A nanobody against a zinc ribbon domain-containing protein

The target is a zinc ribbon domain-containing protein from a Clostridiaceae bacterium.

Target sequence: MSQKYILSCNQCNYSSEFKIGKSSNQEAWIEKLKVQIRENRFGEETRLFLENHPDVKINAFWAVYTCPSCGRIRQRVRMRMESAEKSFAYRNYCDDCGARMAQVSDIMHVHCPSCKQPLIVETF

Starting nanobody, numbered sequentially along the chain: QVQLVESGGGSVQPGESLRLSCQASGRLSDFIIVAWYRQAPGKQRELVARIGKNGSTEYGDSAWGRFTISRDNTRNTVYLQMTSLNVEDTAVYYCNGLFIAYGLDPDIKDYWGRGTQVTVSS

Here is the predicted structure of the unmutated complex.
Amino acid sequence: MSQKYILSCNQCNYSSEFKIGKSSNQEAWIEKLKVQIRENRFGEETRLFLENHPDVKINAFWAVYTCPSCGRIRQRVRMRMESAEKSFAYRNYCDDCGARMAQVSDIMHVHCPSCKQPLIVETF
Amino acid sequence: QVQLVESGGGSVQPGESLRLSCQASGRLSDFIIVAWYRQAPGKQRELVARIGKNGSTEYGDSAWGRFTISRDNTRNTVYLQMTSLNVEDTAVYYCNGLFIAYGLDPDIKDYWGRGTQVTVSS
Repeated sequence: MSQKYILSCNQCNYSSEFKIGKSSNQEAWIEKLKVQIRENRFGEETRLFLENHPDVKINAFWAVYTCPSCGRIRQRVRMRMESAEKSFAYRNYCDDCGARMAQVSDIMHVHCPSCKQPLIVETF
Repeated sequence: QVQLVESGGGSVQPGESLRLSCQASGRLSDFIIVAWYRQAPGKQRELVARIGKNGSTEYGDSAWGRFTISRDNTRNTVYLQMTSLNVEDTAVYYCNGLFIAYGLDPDIKDYWGRGTQVTVSS
């Protein structure tokens, strides 16, 4: 199941909401992802992997990513596809600058993209 | 309307160097990421190198330590400098440009050049 987080800064007006985790209907969500992959919405490399490996198991969940270059914080899909012979890890890139984004391992230790202070984390 | 055109391919001997160019007909800065891929006969296309709009780079395992990607926005061109070439580098090299858009769902669009042949033989 996914959980909702609100990250806010006590020094400025930054506030944003993020989901982390799997869908309450994970099977339906995985089928939606497959449709999006076939529509080339995750790029050609991702589409070709799915097409060439019909036996894949997809492990996907919502995650929070930060850009090490510009500090941007984004909710993205963390997705891994595994077949009997090969694996594919989907790479998330910053939509502002193109740097490879890093998954946040500890949501409690994220910094404000504007003022660099630790963000306050609330769950709902 | 953006086209990507590769050039600089050719035949060289093992140990030699070669510089590939990828020229964009539109603004190169419109691509968030530009990359070089290669495909040898009978193999899947693989990443060689990529460069982001901010200059950040990544290299594929086969290119590590030998190849350098660079971006010249004034010439609208991305370069791949290849050194210490060996027979296993023989492939068609493709330039790839990515637009990245995020709304409710991702929309990542690929643009590909037609490729340039690199052949390394003694």

All structures and outcomes here are computed predictions rather than measurements, and real binding may differ.

The first swap is I32→V in the binder's CDR1, where isoleucine only grazes the target loop from C94 to G98. The variant scores above the starting design and becomes the reference. Valine rests against target D95, and binder I33 gains contact with target G98, so the shorter side chain may let the loops settle together.

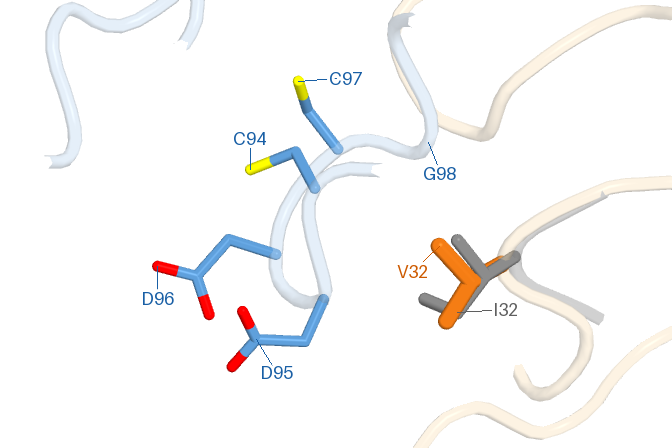
I32→V beside target C94 to G98, with the old side chain gray, the new one orange and target residues blue. Throughout, dashed lines are the polar contacts of just the one model drawn; the discussion ignores those that don't recur across predictions.

Y102→P + L104→G alters CDR3, where tyrosine lies against target R76 and D95 and leucine brushes target W62. The pair is predicted to be beneficial and is kept. Both new residues make only light contact, but binder D105 now meets target W62, and binder Q44 hydrogen-bonds to target N52. A reshaped loop may be responsible, though neither swap can be credited alone.

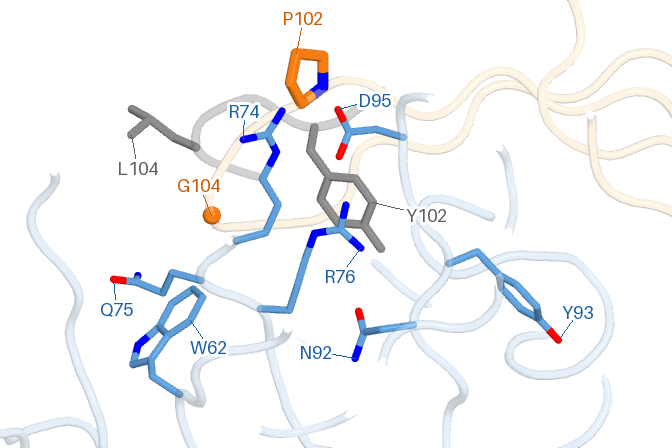
Y102→P + L104→G near target W62, R74, R76 and D95.

G104→Y puts a ring where glycine skims target W62 and Q75 to V77. The swap is predicted to be neutral, and the reference keeps glycine. Tyrosine leans on target Q75, a contact that apparently adds little.

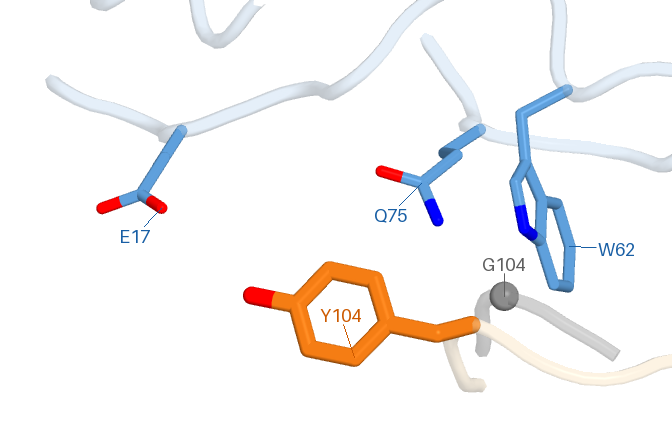
G104→Y near target W62 and Q75.

In F99→V + D110→P, both in CDR3, the phenylalanine has no lasting target contact, while the aspartate hydrogen-bonds to target N40 and sits close to target E44. This variant is expected to be a stronger binder and becomes the reference. Proline packs against N40, and binder Y37 gains a hydrogen bond to target E45, although binder R45 loses its salt bridge to E44. Relief of repulsion between two acids is plausible, but valine may also contribute.

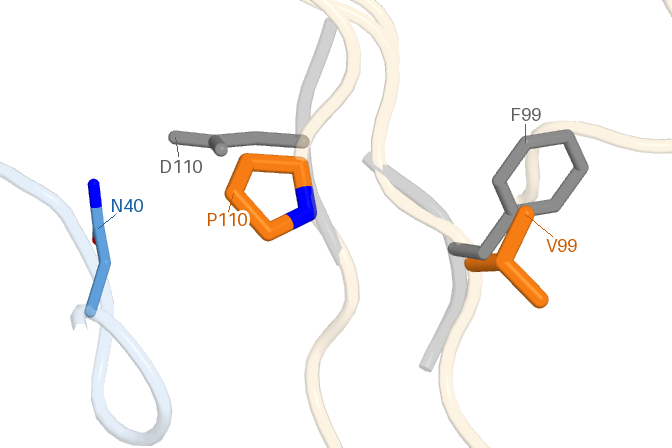
F99→V + D110→P, with target N40.

D30→S + P110→E replaces a CDR1 aspartate with no regular target partner and the proline resting on target N40. The result is inferior by the score and is dropped. Serine stays unengaged. Glutamate hydrogen-bonds to target N40 and the E44 backbone, but returns a negative charge beside E44, which may outweigh those bonds.

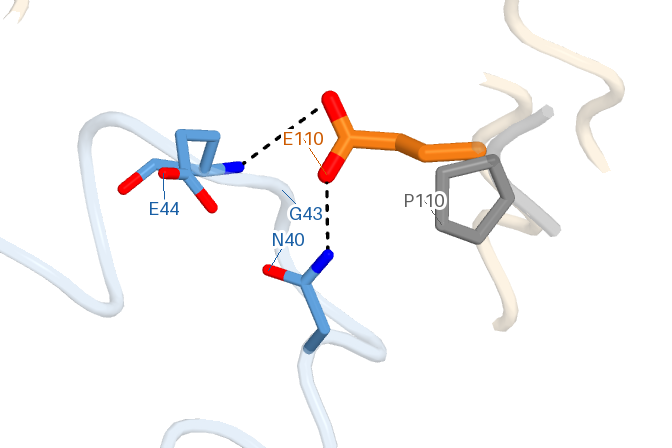
P110→E beside target N40, G43 and E44.

E58→F removes a CDR2 glutamate that forms a salt bridge with target R91 and both touches and hydrogen-bonds to target Y93. The swap is computed to be strongly unfavorable and is not kept. No reliable placement on the target emerges, perhaps because phenylalanine can supply neither polar interaction.

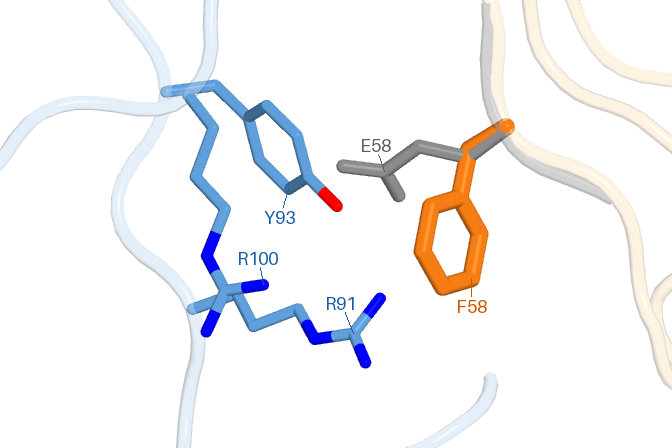
E58→F laid onto the reference pose, near target R91, Y93 and R100.

N54→L + I108→K changes a CDR2 asparagine bonded to target S69 and the C97 backbone, and a CDR3 isoleucine lying against target R41 and F42. The variant scores far below the reference, which stands. The binder shifts: leucine retains the C97 contacts but loses the S69 bond, and lysine finds no steady partner. A positive charge probably suits the neighborhood of R41 poorly, although either swap could be at fault.

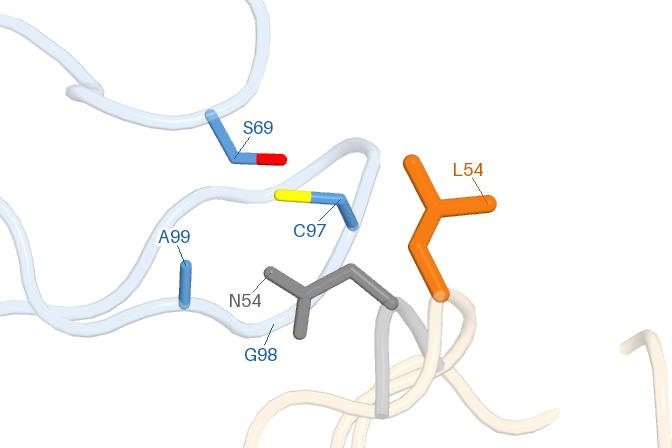
N54→L near target S69 and C97 to A99.

G52→R enlarges a CDR2 glycine that just reaches target C97 and G98. This is predicted to be highly deleterious, so glycine stays. Arginine contacts target Y93 and bonds to the G98 backbone, but binder R50 loses its hydrogen bond to Y93 and binder I33 its contact with G98. The added bulk seems to displace its neighbors.

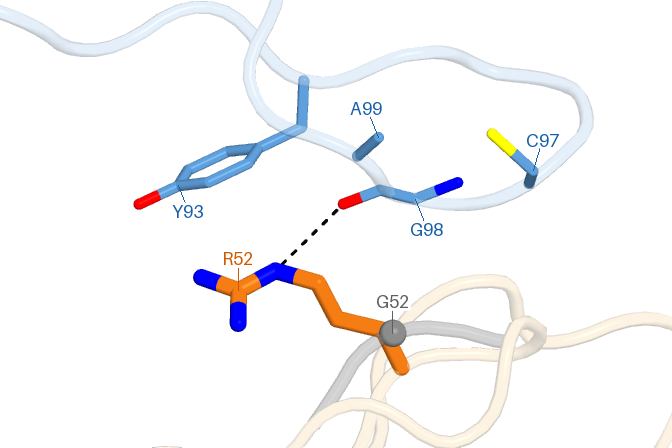
G52→R beside target Y93 and C97 to A99.

I33→Y + D107→W replaces a CDR1 isoleucine seated on target Y93 and G98 and a CDR3 aspartate grazing target R41. The variant is expected to be a much weaker binder and is set aside. Tyrosine keeps only the Y93 contact, and tryptophan lies against R41. These modest changes do not explain so large a drop.

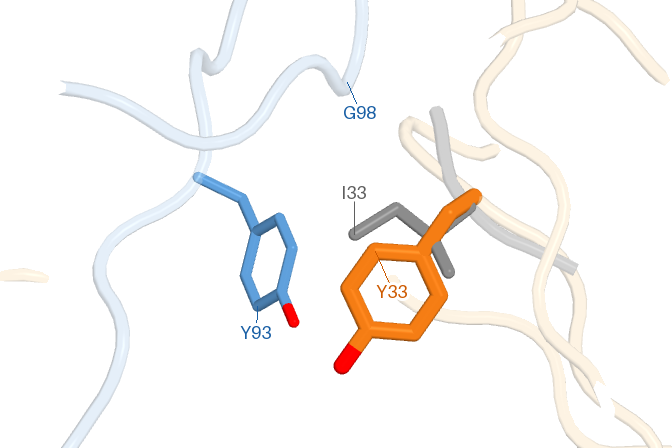
I33→Y with target Y93 and G98.

D105→G removes the CDR3 side chain that rests on target W62. Superior by the score, this variant becomes the reference. The glycine backbone hydrogen-bonds to target Y90, binder V32 reaches target C97, and binder R45 regains its salt bridge with target E44, while hydrogen bonds from binder Y37 and N54 to target E45 and S69 lapse. Glycine's flexibility may permit a better backbone fit.

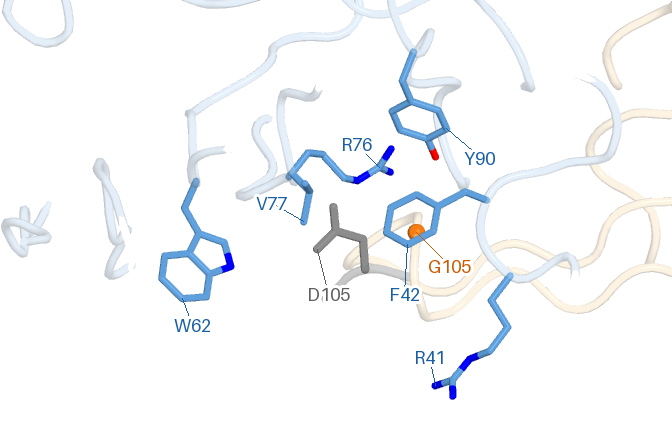
D105→G among target R41, F42, W62 and Y90.

G105→K + I108→E puts charges in place of the glycine bonded to target Y90 and the isoleucine on target F42. The pair is computed to be unfavorable and is discarded. Glutamate hydrogen-bonds to target R41, G43 and Y90, but lysine sits near the positive charge of R41. That repulsion, or lost flexibility, may cost more than the bonds return.

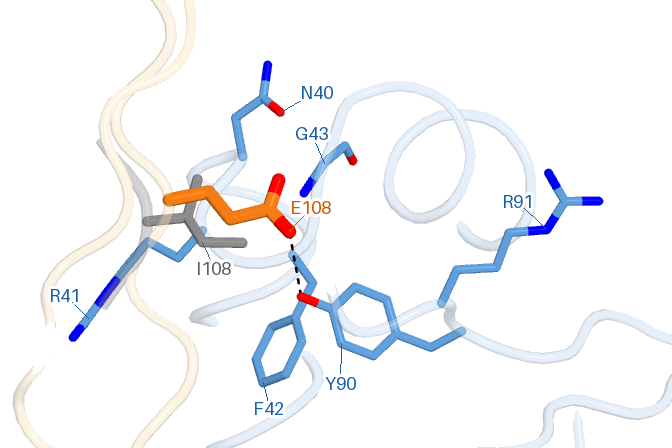
I108→E near target R41, F42, G43 and Y90.

R50→G + E58→Q changes two CDR2 residues that both touch and hydrogen-bond to target Y93, and that form salt bridges with target E45 and R91, respectively. The variant scores far below the reference and is not retained. Its position on the target is uncertain. As with E58→F, disturbing the polar network around Y93 is a likely cause.

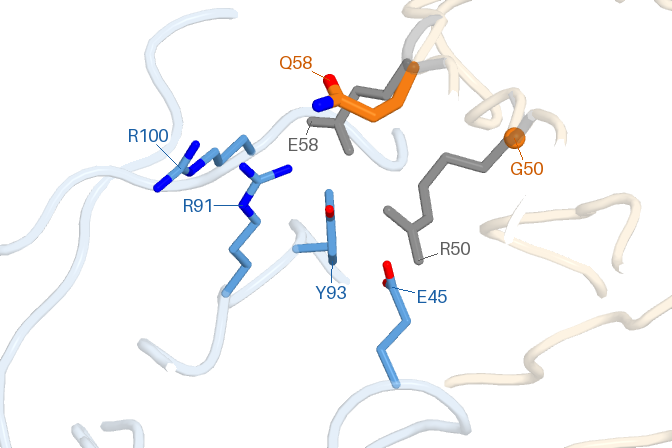
R50→G + E58→Q laid onto the reference pose, near target E45, R91 and Y93.

G52→I + P106→W replaces the glycine skimming target C97 and G98 and a CDR3 proline nestled against target Q36, R41 and F42. The pair is predicted to be strongly deleterious and is dropped. Isoleucine contacts target Y93 and G98, and tryptophan spreads over a patch including target W29, L33 and W62. However, binder R50 stops packing against Y93, and binder K53 loses its backbone bond to C97. Crowding at position 52 would agree with G52→R, though tryptophan may share the blame.

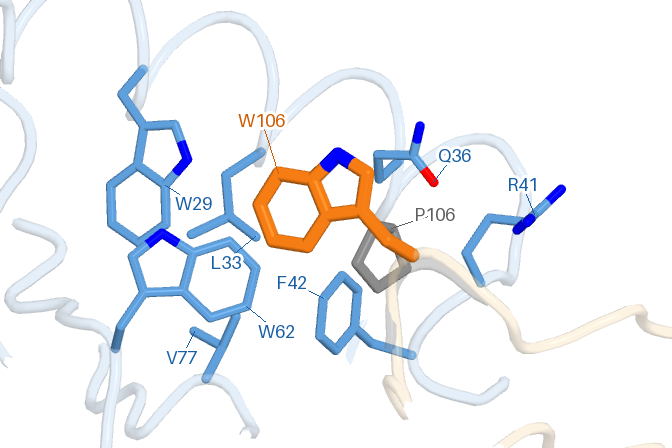
P106→W among target W29, L33, Q36, F42 and W62.

K53→F + G104→Y introduces rings at the CDR2 lysine whose backbone pairs with target C97 and at the glycine now brushing target R76. The variant is far inferior by the score, leaving the reference unchanged. No dependable complex is predicted, so contacts offer no explanation. The earlier neutrality of G104→Y casts suspicion on K53→F, but that test used a different CDR3.

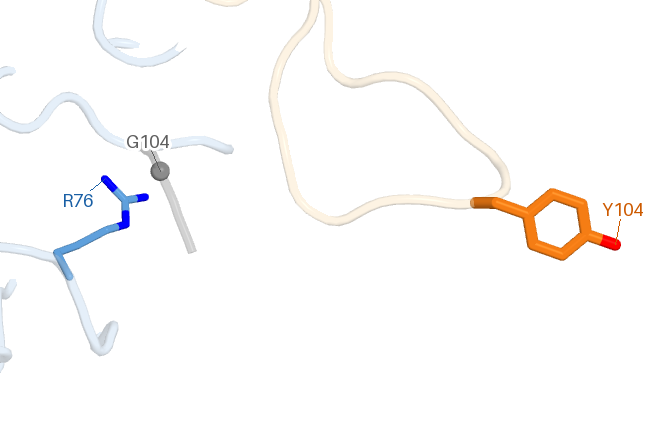
G104→Y laid onto the reference pose, beside target R76.

V32→T + S56→G alters the valine lying against target D95 and C97 and a CDR2 serine in faint contact with target G98 and A99. A much weaker binder is expected, and neither swap is kept. The binder shifts, threonine holds only D95, glycine has no stable contact, and binder I33 leaves target Y93. Added polarity at position 32 or a looser CDR2 could be the cause.

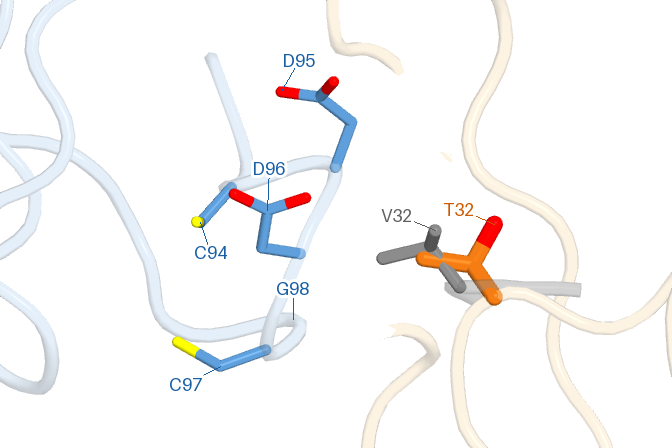
V32→T beside target C94 to G98.

The best design carries I32→V + F99→V + Y102→P + L104→G + D105→G + D110→P. It scores far above the start, and its interface is predicted with confidence.

Final sequence: QVQLVESGGGSVQPGESLRLSCQASGRLSDFVIVAWYRQAPGKQRELVARIGKNGSTEYGDSAWGRFTISRDNTRNTVYLQMTSLNVEDTAVYYCNGLVIAPGGGPDIKPYWGRGTQVTVSS

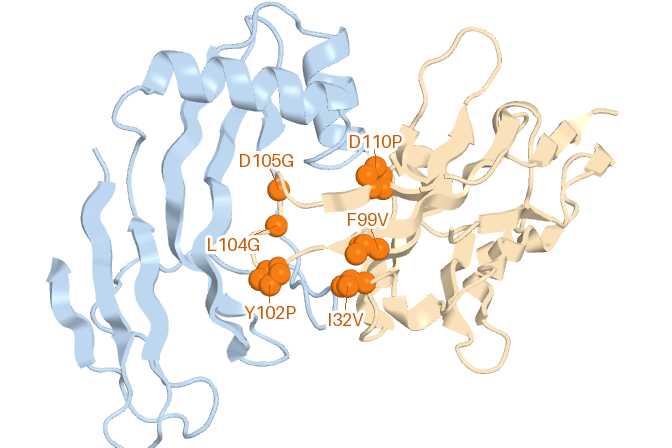
The final complex, with the target pale blue, the binder pale orange and side chains that differ from the start as orange spheres.

The predictions favor a close fit around target Y93 and the D95 to A99 loop. On the binder, that means compact aliphatic residues at 32 and 33, glycine at 52, and the backbones of K53 and N54 paired with target C97. Charged binder R50 and E58 hold Y93 while forming salt bridges with target E45 and R91.

In CDR3, the favored design relies on prolines and glycines. Binder P102 and G105 offer backbone bonds to target R76 and Y90, while nonpolar binder P106, I108 and P110 cover target Q36 and N40 to F42. The binder's framework residues Y37, R45, L47 and W112 meet target E44 and E45.

The predictions argue against bulk at binder position 52 and loss of the glutamate at 58. Paired swaps suggest, less firmly, avoiding positive charge near target R41 and negative charge near target E44. Extra contacts appear to help little when they disturb those already in place.